# A minibinder for a HigA antidote protein

The target is a bacterial addiction module antidote protein of the HigA family. Its site comprises an N-terminal loop, a helical surface with hydrophobic and acidic side chains, and an arginine on another loop.

Target sequence: MNMHNPPHPGEFITEIYLEPNGISGRELAEKLGVAPSTLSRVLKGTSRVSPEMALRLSVALGRSPESWLAMQDAYDLWVARQHVDLLQVRKLAFA

Starting binder, 91 residues: MRERLREKVQELAELIERPGASREEIRRVFYEIADIAAELPAEDLDSLRVMISSELREAVRGNRPLRAAVNSLIFNLGDAEKVKRKFDELV

Predicted structure:
């Protein structure tokens, strides 16, 4: 699906899970079993969600690991669409 | 139903961004979104949470009460009574 302006998973986690429930990033990092700095990079949007992180997020917050990865992919694709030039890319013909 | 939900979410985004839209206009569309989502299968809700975030988060960024209500809608998606109660409390 070609989603308009999707959130980075880090923003989604912060706004939907952490802020409304008064949960800190440090507390989430403890539940995930990761270093606070590792989680901080994901929450800030400077690191993508890895498959390992997706599995951990699925246990801690719910959603399938695949849906966490899909959210990251949607964000990455949206960012790429803002600057990738497709004008010269042509469809391949198949017989 | 999914398409109807998407259309209502886009309508809400436009209302929030329009100068002079009343609280009651926003509440009406917000309530419709809550009701539509309550009729959808549980397996659809996770992808819909992301879609709603995508459509609304920029529109509400400068409006703290609406941002809180929209985040509650997303977190509690599918529970129309809770979502509506949170809107009334927050906005």
């Amino acid at each position: 699906m070609n989603m308009h302006n999707p959130p980075h998973p880090g923003e989604f986690i912060t706004e939907i899970y952490l802020e409304p429930n008064g949960i800190s990033g440090r507390e989430l990092a403890e539940k995930l079993g990761v270093a606070p700095s590792t989680l901080s990079r994901v929450l800030k949007g400077t690191s993508r969600v890895s498959p390992e992180m997706a599995l951990r997020l699925s246990v801690a917050l719910g959603r399938s690991p695949e849906s966490w990865l899909a959210m990251q992919d949607a964000y990455d694709l949206w960012v790429a669409r803002q600057h990738v030039d497709l004008l010269q890319v042509r469809k391949l013909a198949f017989a | 139903m999914r398409e109807r939900l998407r259309e209502k979410v886009q309508e809400l985004a436009e209302l929030i961004e329009r100068p002079g839209a009343s609280r009651e206009e926003i509440r009406r569309v917000f309530y419709e979104i809550a009701d539509i989502a309550a009729e959808l299968p549980a397996e659809d809700l996770d992808s819909l949470r992301v879609m709603i975030s995508s459509e609304l988060r920029e529109a509400v960024r400068g409006n703290r009460p609406l941002r809180a209500a929209v985040n509650s809608l997303i977190f509690n998606l599918g529970d129309a009574e809770k979502v509506k109660r949170k809107f009334d409390e927050l906005v």

All structures and binding outcomes here are computational predictions, not measurements.

At the start, binder helix 3 rests Val50 on target Met3, Phe12 and Met71, and pairs Asp46 with target Arg63. Helix 4 sets Ile74 and Phe75 against target Ile16. Each design is built from and compared with the best so far, the incumbent.

## Helices 3 and 4

What does p.Ile52Met do in binder helix 3? The design ranks better and becomes the incumbent. Neither side chain holds a target contact, so direct interactions do not explain the gain. The pose shifts, and binder Arg57 and Ile74 stop packing against target Glu11 and Phe12, respectively.

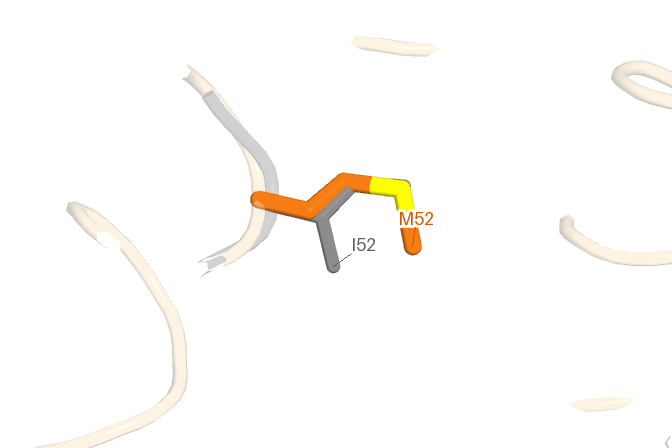
The p.Ile52Met site, with the old side chain gray and the new orange; target residues, blue in other close-ups, are too distant to appear. These views use one predicted model apiece and draw its polar contacts as dashes; some don't hold up in repeat predictions, and the text doesn't count them.

How does p.Phe75Gln fare in helix 4? It ranks far worse. In the incumbent, Phe75 nestles among target Met3, Pro7, Phe12 and Met71, and its backbone hydrogen-bonds to target Arg63. Glutamine lies against target Ile16 in a shifted pose. A polar amide is probably a poor match for that hydrophobic cluster.

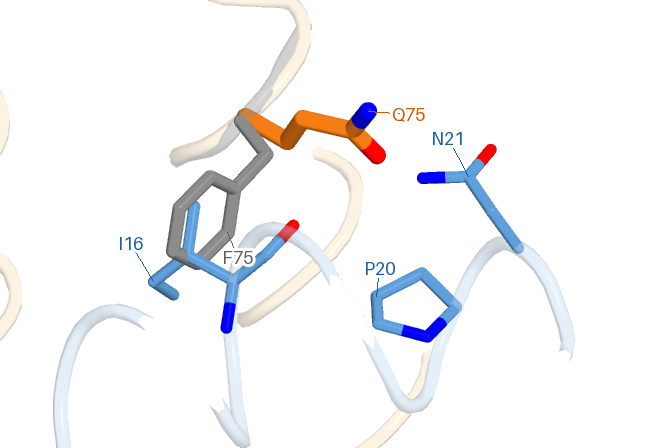
The p.Phe75Gln site with target Ile16, Pro20 and Asn21.

What about p.Phe75Val + p.Asn76Ile, neighbors on that helix? The calculation strongly disfavors the pair and finds no reliable pose. The substitutions remove both the aromatic ring and the amide that hydrogen-bonds to target Arg63. Either loss could be responsible.

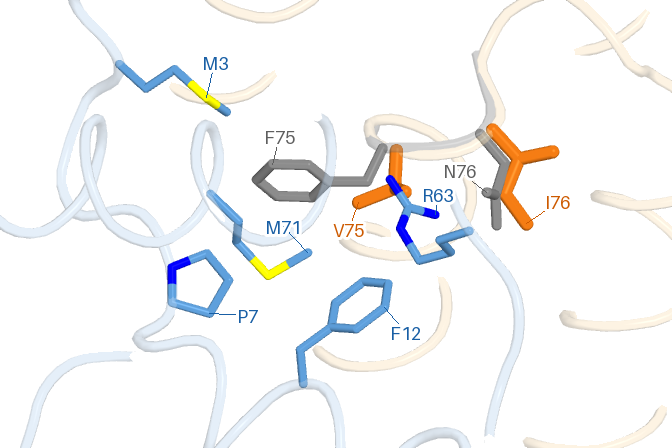
The p.Phe75Val + p.Asn76Ile design on the earlier pose, with target Met3, Pro7, Phe12, Arg63 and Met71.

Where does p.Phe75Lys rank? Worse than the incumbent. The pose shifts, and lysine meets target Ile16 and Tyr17 instead of the cluster around target Phe12. Despite its long hydrocarbon stem, its charged tip is presumably costly to bury.

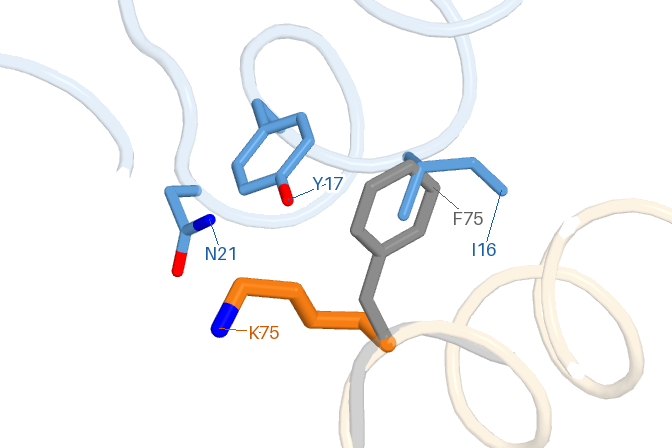
The p.Phe75Lys site with target Ile16, Tyr17 and Asn21.

## The hydrophobic patch and its polar rim

What follows from p.Glu58Lys + p.Arg67Ser, on helices 3 and 4? The modelled interaction gets weaker. Glu58 gives up a hydrogen bond to target His4, and Arg67 its salt bridges to target Glu11 and Glu15. The binder sits differently, with neither replacement steadily engaged, and the two effects cannot be separated here.

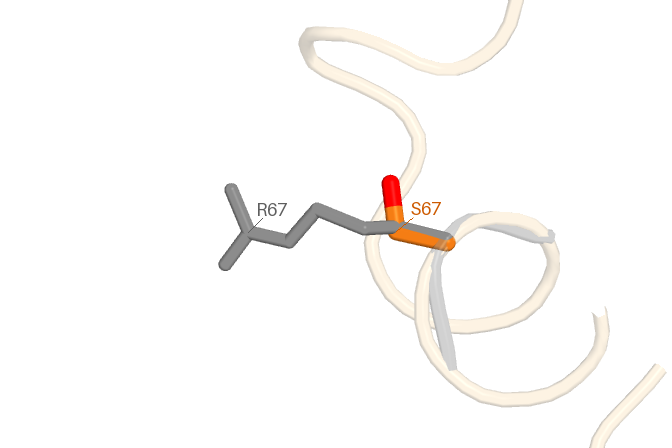
The p.Arg67Ser site, with no target residue near enough to draw.

And p.Arg67Asn alone? This design also ranks worse. Asparagine makes no lasting target contact, and the pose changes. Being short and neutral, it probably cannot replace arginine's reach and attraction toward the two target glutamates.

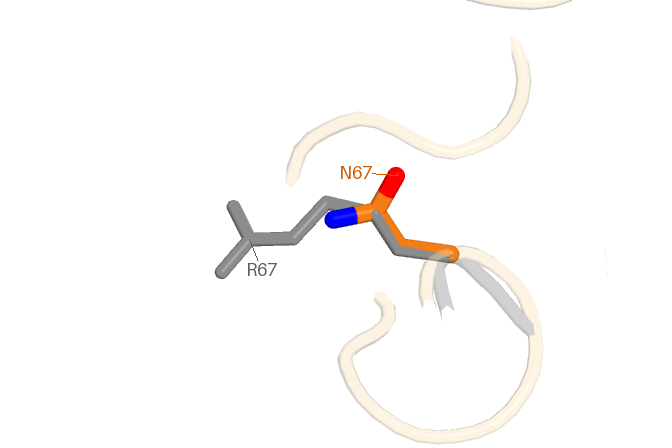
The p.Arg67Asn site, with no target residue in drawing range.

How does the calculation treat p.Ser54Ala + p.Asn76Asp, on helices 3 and 4? It favors them, and both carry forward. Residue 54 only grazes target His4 before and after, while residue 76 turns its hydrogen bond with target Arg63 into a salt bridge. That pairing plausibly outweighs the new proximity of binder Lys82 to the same positive arginine, but neither substitution is tested alone.

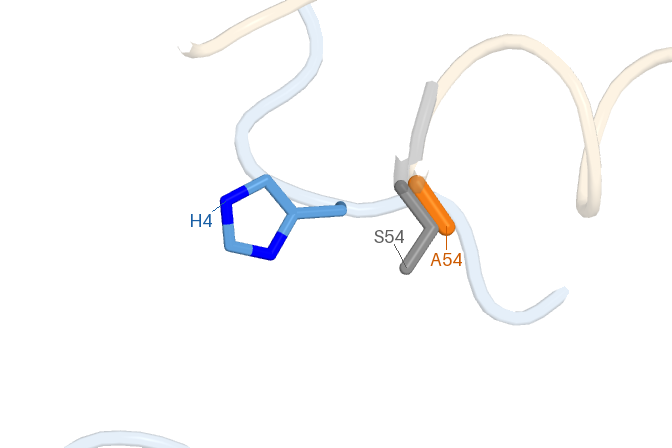
The p.Ser54Ala site beside target His4.

What happens with p.Phe75Arg in helix 4 of this incumbent? It is expected to reduce affinity. In a different pose, arginine leans on target Ile16 and abandons the cluster that phenylalanine occupies. Its flat but charged head seems no substitute for a nonpolar ring.

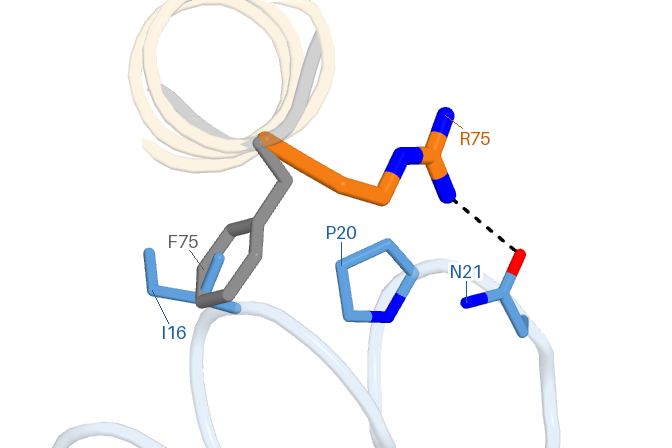
The p.Phe75Arg site with target Ile16, Pro20 and Asn21.

What is the effect of p.Glu58Ser + p.Asp76Trp, again on helices 3 and 4? The modelled interaction gets much weaker. Serine drops the hydrogen bond to target His4, and tryptophan trades the salt bridge for packing against target Phe12, Ile16 and Arg63. Binder Asn71 also loses its hydrogen bond to target Glu11. Added bulk apparently fails to repay these polar losses.

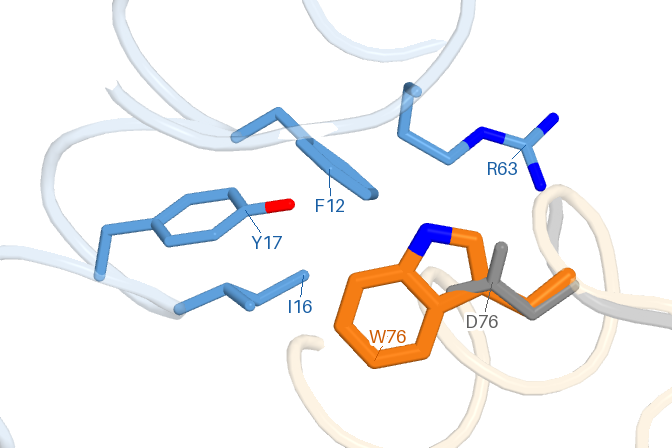
The p.Asp76Trp site with target Phe12, Ile16, Tyr17 and Arg63.

How does a more hydrophobic helix 4, with p.Asn71Ile + p.Ser72Tyr, compare? It ranks worse. Isoleucine keeps asparagine's contact with target Phe12 but loses target Pro7 and the hydrogen bond to target Glu11. Tyrosine presses on target Phe12 and Ile16, where serine only brushes the latter. New packing appears elsewhere too, but binder Glu58 and the Phe75 backbone lose their hydrogen bonds, which may cost more.

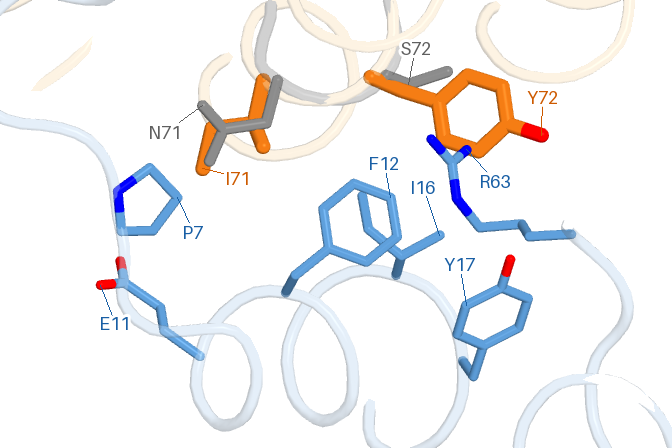
The p.Asn71Ile + p.Ser72Tyr sites with target Pro7, Glu11, Phe12, Ile16, Tyr17 and Arg63.

## Outer helices and charged contacts

How does p.Leu90Val in helix 5 affect the ranking? Hardly at all, and the incumbent stays. Both side chains rest on target Pro20, suggesting that the smaller one suffices. Binder Glu89 gains contact with that proline, while binder Asn71 loses target Pro7.

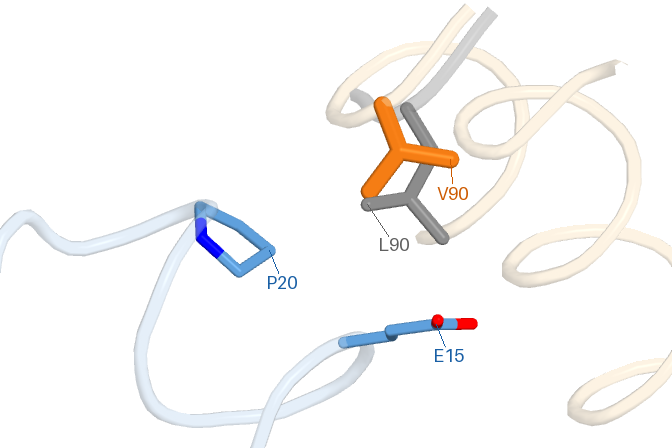
The p.Leu90Val site with target Glu15 and Pro20.

What comes of p.Arg57Ala + p.Arg67Ala, on helices 3 and 4? The design ranks far worse and cannot be placed with confidence. In the incumbent, both arginines pair with target Glu11, Arg67 also pairs with target Glu15, and Arg57 hydrogen-bonds to the backbone of target Asn5. Methyl groups can do none of this, though each substitution's share is unknown.

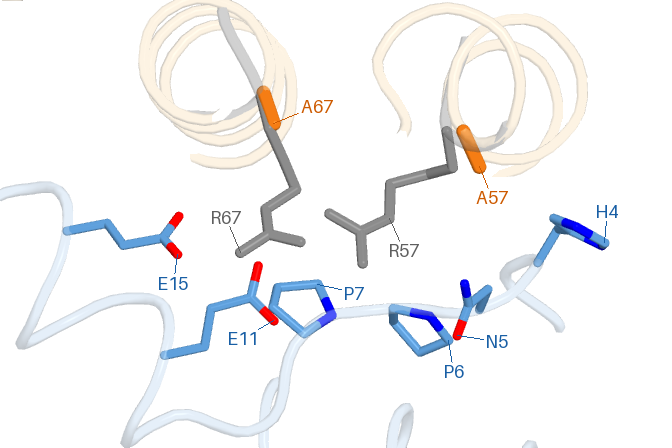
The p.Arg57Ala + p.Arg67Ala design on the earlier pose, with target His4 through Pro7, Glu11 and Glu15.

What does the charge reversal p.Glu17Arg do in helix 1? The ranking is essentially unchanged, and the substitution is not kept. Neither residue steadily touches the target, which likely explains the indifference, although binder Arg67 adds packing against target Glu11.

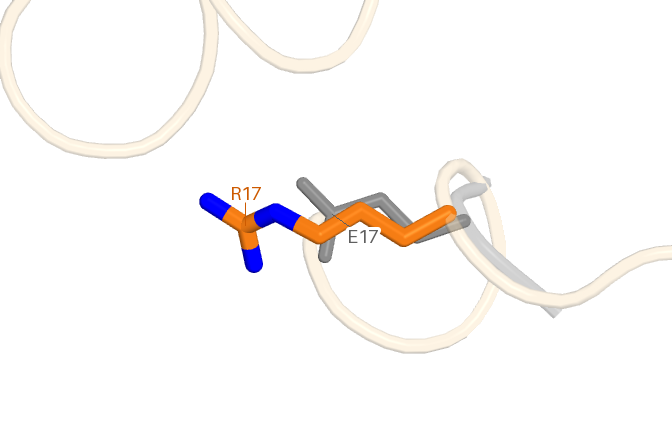
The p.Glu17Arg site, with no target residue close enough to show.

How does p.Asp46Met fare in helix 3? It is disfavored by the calculation. Both side chains lie against target Met1, but binder Arg49 and Val50 now lose their contact with it. The longer methionine may displace its neighbors' packing.

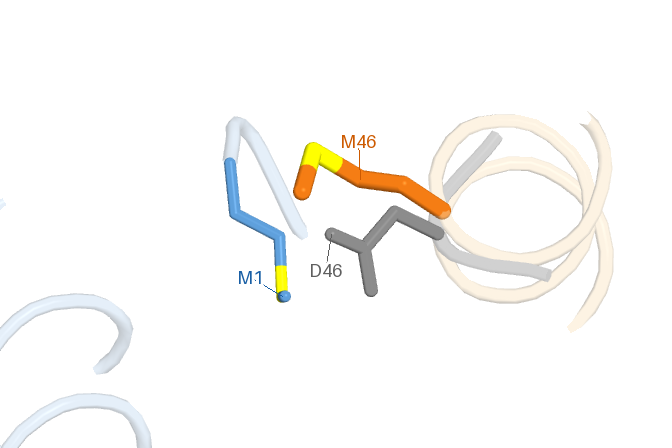
The p.Asp46Met site beside target Met1.

What about p.Asp76Ile in helix 4? It is expected to reduce affinity sharply, and no dependable pose emerges. Isoleucine cannot form aspartate's salt bridge with target Arg63. Together with the asparagine and tryptophan designs, this suggests that the arginine wants a polar, preferably acidic, partner.

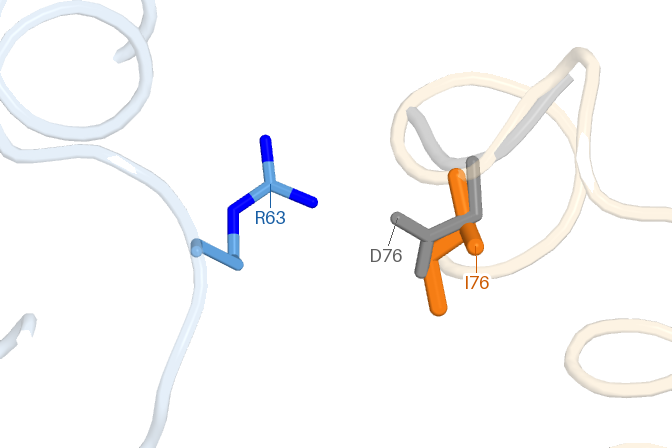
The p.Asp76Ile site with target Arg63.

## Along the target's N-terminal loop

Where does p.Arg57His, in helix 3, rank? Better, making it the new incumbent. Arginine's links to target Glu11 and the Asn5 backbone give way to a hydrogen bond with the target His4 backbone and packing against target His4 and Asn5. Binder Arg67 takes over the Asn5 hydrogen bond while releasing target Glu15, and binder Glu58 lets go of target His4. The compact ring may fit this loop more closely, and a salt bridge from position 57 appears dispensable.

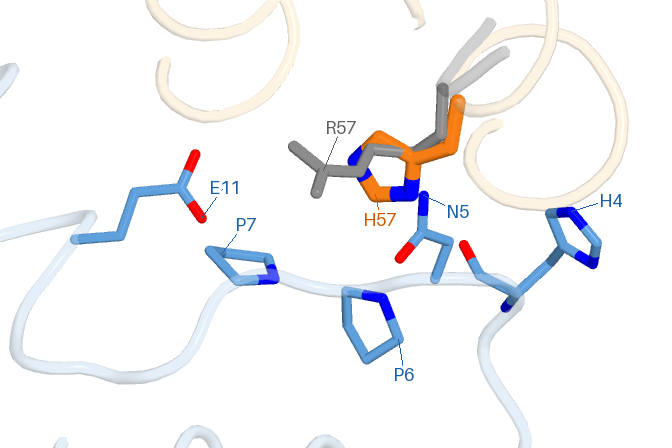
The p.Arg57His site with target His4 through Pro7 and Glu11.

What do the bulkier residues of p.Met51Phe + p.Ser53His do on the same helix? The modelled interaction becomes far weaker. Serine fits against target Met3 and hydrogen-bonds to the target His4 backbone. In a different pose, histidine instead meets target Pro7, Glu11, Phe12, Glu15 and Ile16. Position 51 goes from no steady contact to skimming target Met3. Crowding at 53 is a plausible cause, but it is not isolated.

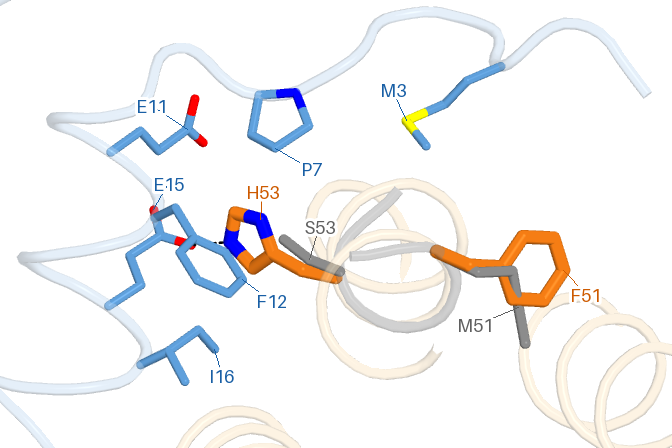
The p.Met51Phe + p.Ser53His sites with target Met3, Pro7, Glu11, Phe12, Glu15 and Ile16.

And p.Arg49Gln, also in helix 3? The calculation strongly disfavors it. Arginine lies along target Met1 and Met3, whereas glutamine hydrogen-bonds to target Arg63. Arginine's long side chain probably matters here as a packing surface for the methionines.

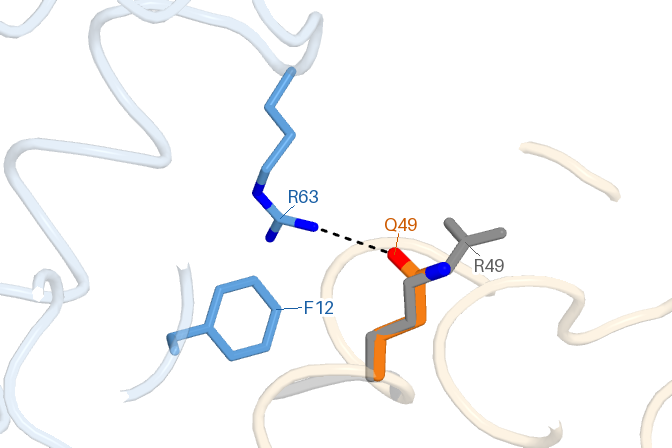
The p.Arg49Gln site with target Phe12 and Arg63.

## The whole interface

The best design carries p.Ile52Met + p.Ser54Ala + p.Arg57His + p.Asn76Asp. It ranks far better than the start, and its interface is predicted with confidence.

Final sequence: MRERLREKVQELAELIERPGASREEIRRVFYEIADIAAELPAEDLDSLRVMMSAELHEAVRGNRPLRAAVNSLIFDLGDAEKVKRKFDELV

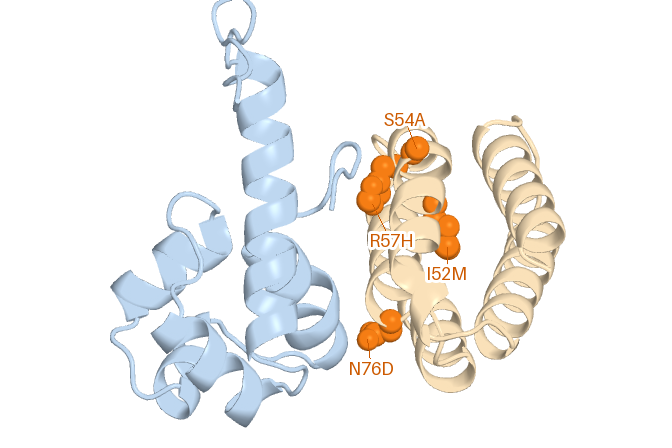
The final complex, with the target pale blue, the binder pale orange and substituted side chains as orange spheres.

The predictions favor phenylalanine at binder position 75, seated among target Met3, Pro7, Phe12 and Met71. Around it they favor complementary charges: Asp76 for target Arg63 and Arg67 for target Glu11. Along the target's N-terminal loop, they favor a long Arg49 against the methionines, with Ser53 and His57 offering hydrogen bonds to the backbone. Met52 helps without an evident contact, while positions 17 and 90 tolerate the substitutions tried.

The calculations argue against polar or charged residues at 75, hydrophobic ones at 76, shortening 49 or 67, and adding bulk that disturbs existing packing or hydrogen bonds.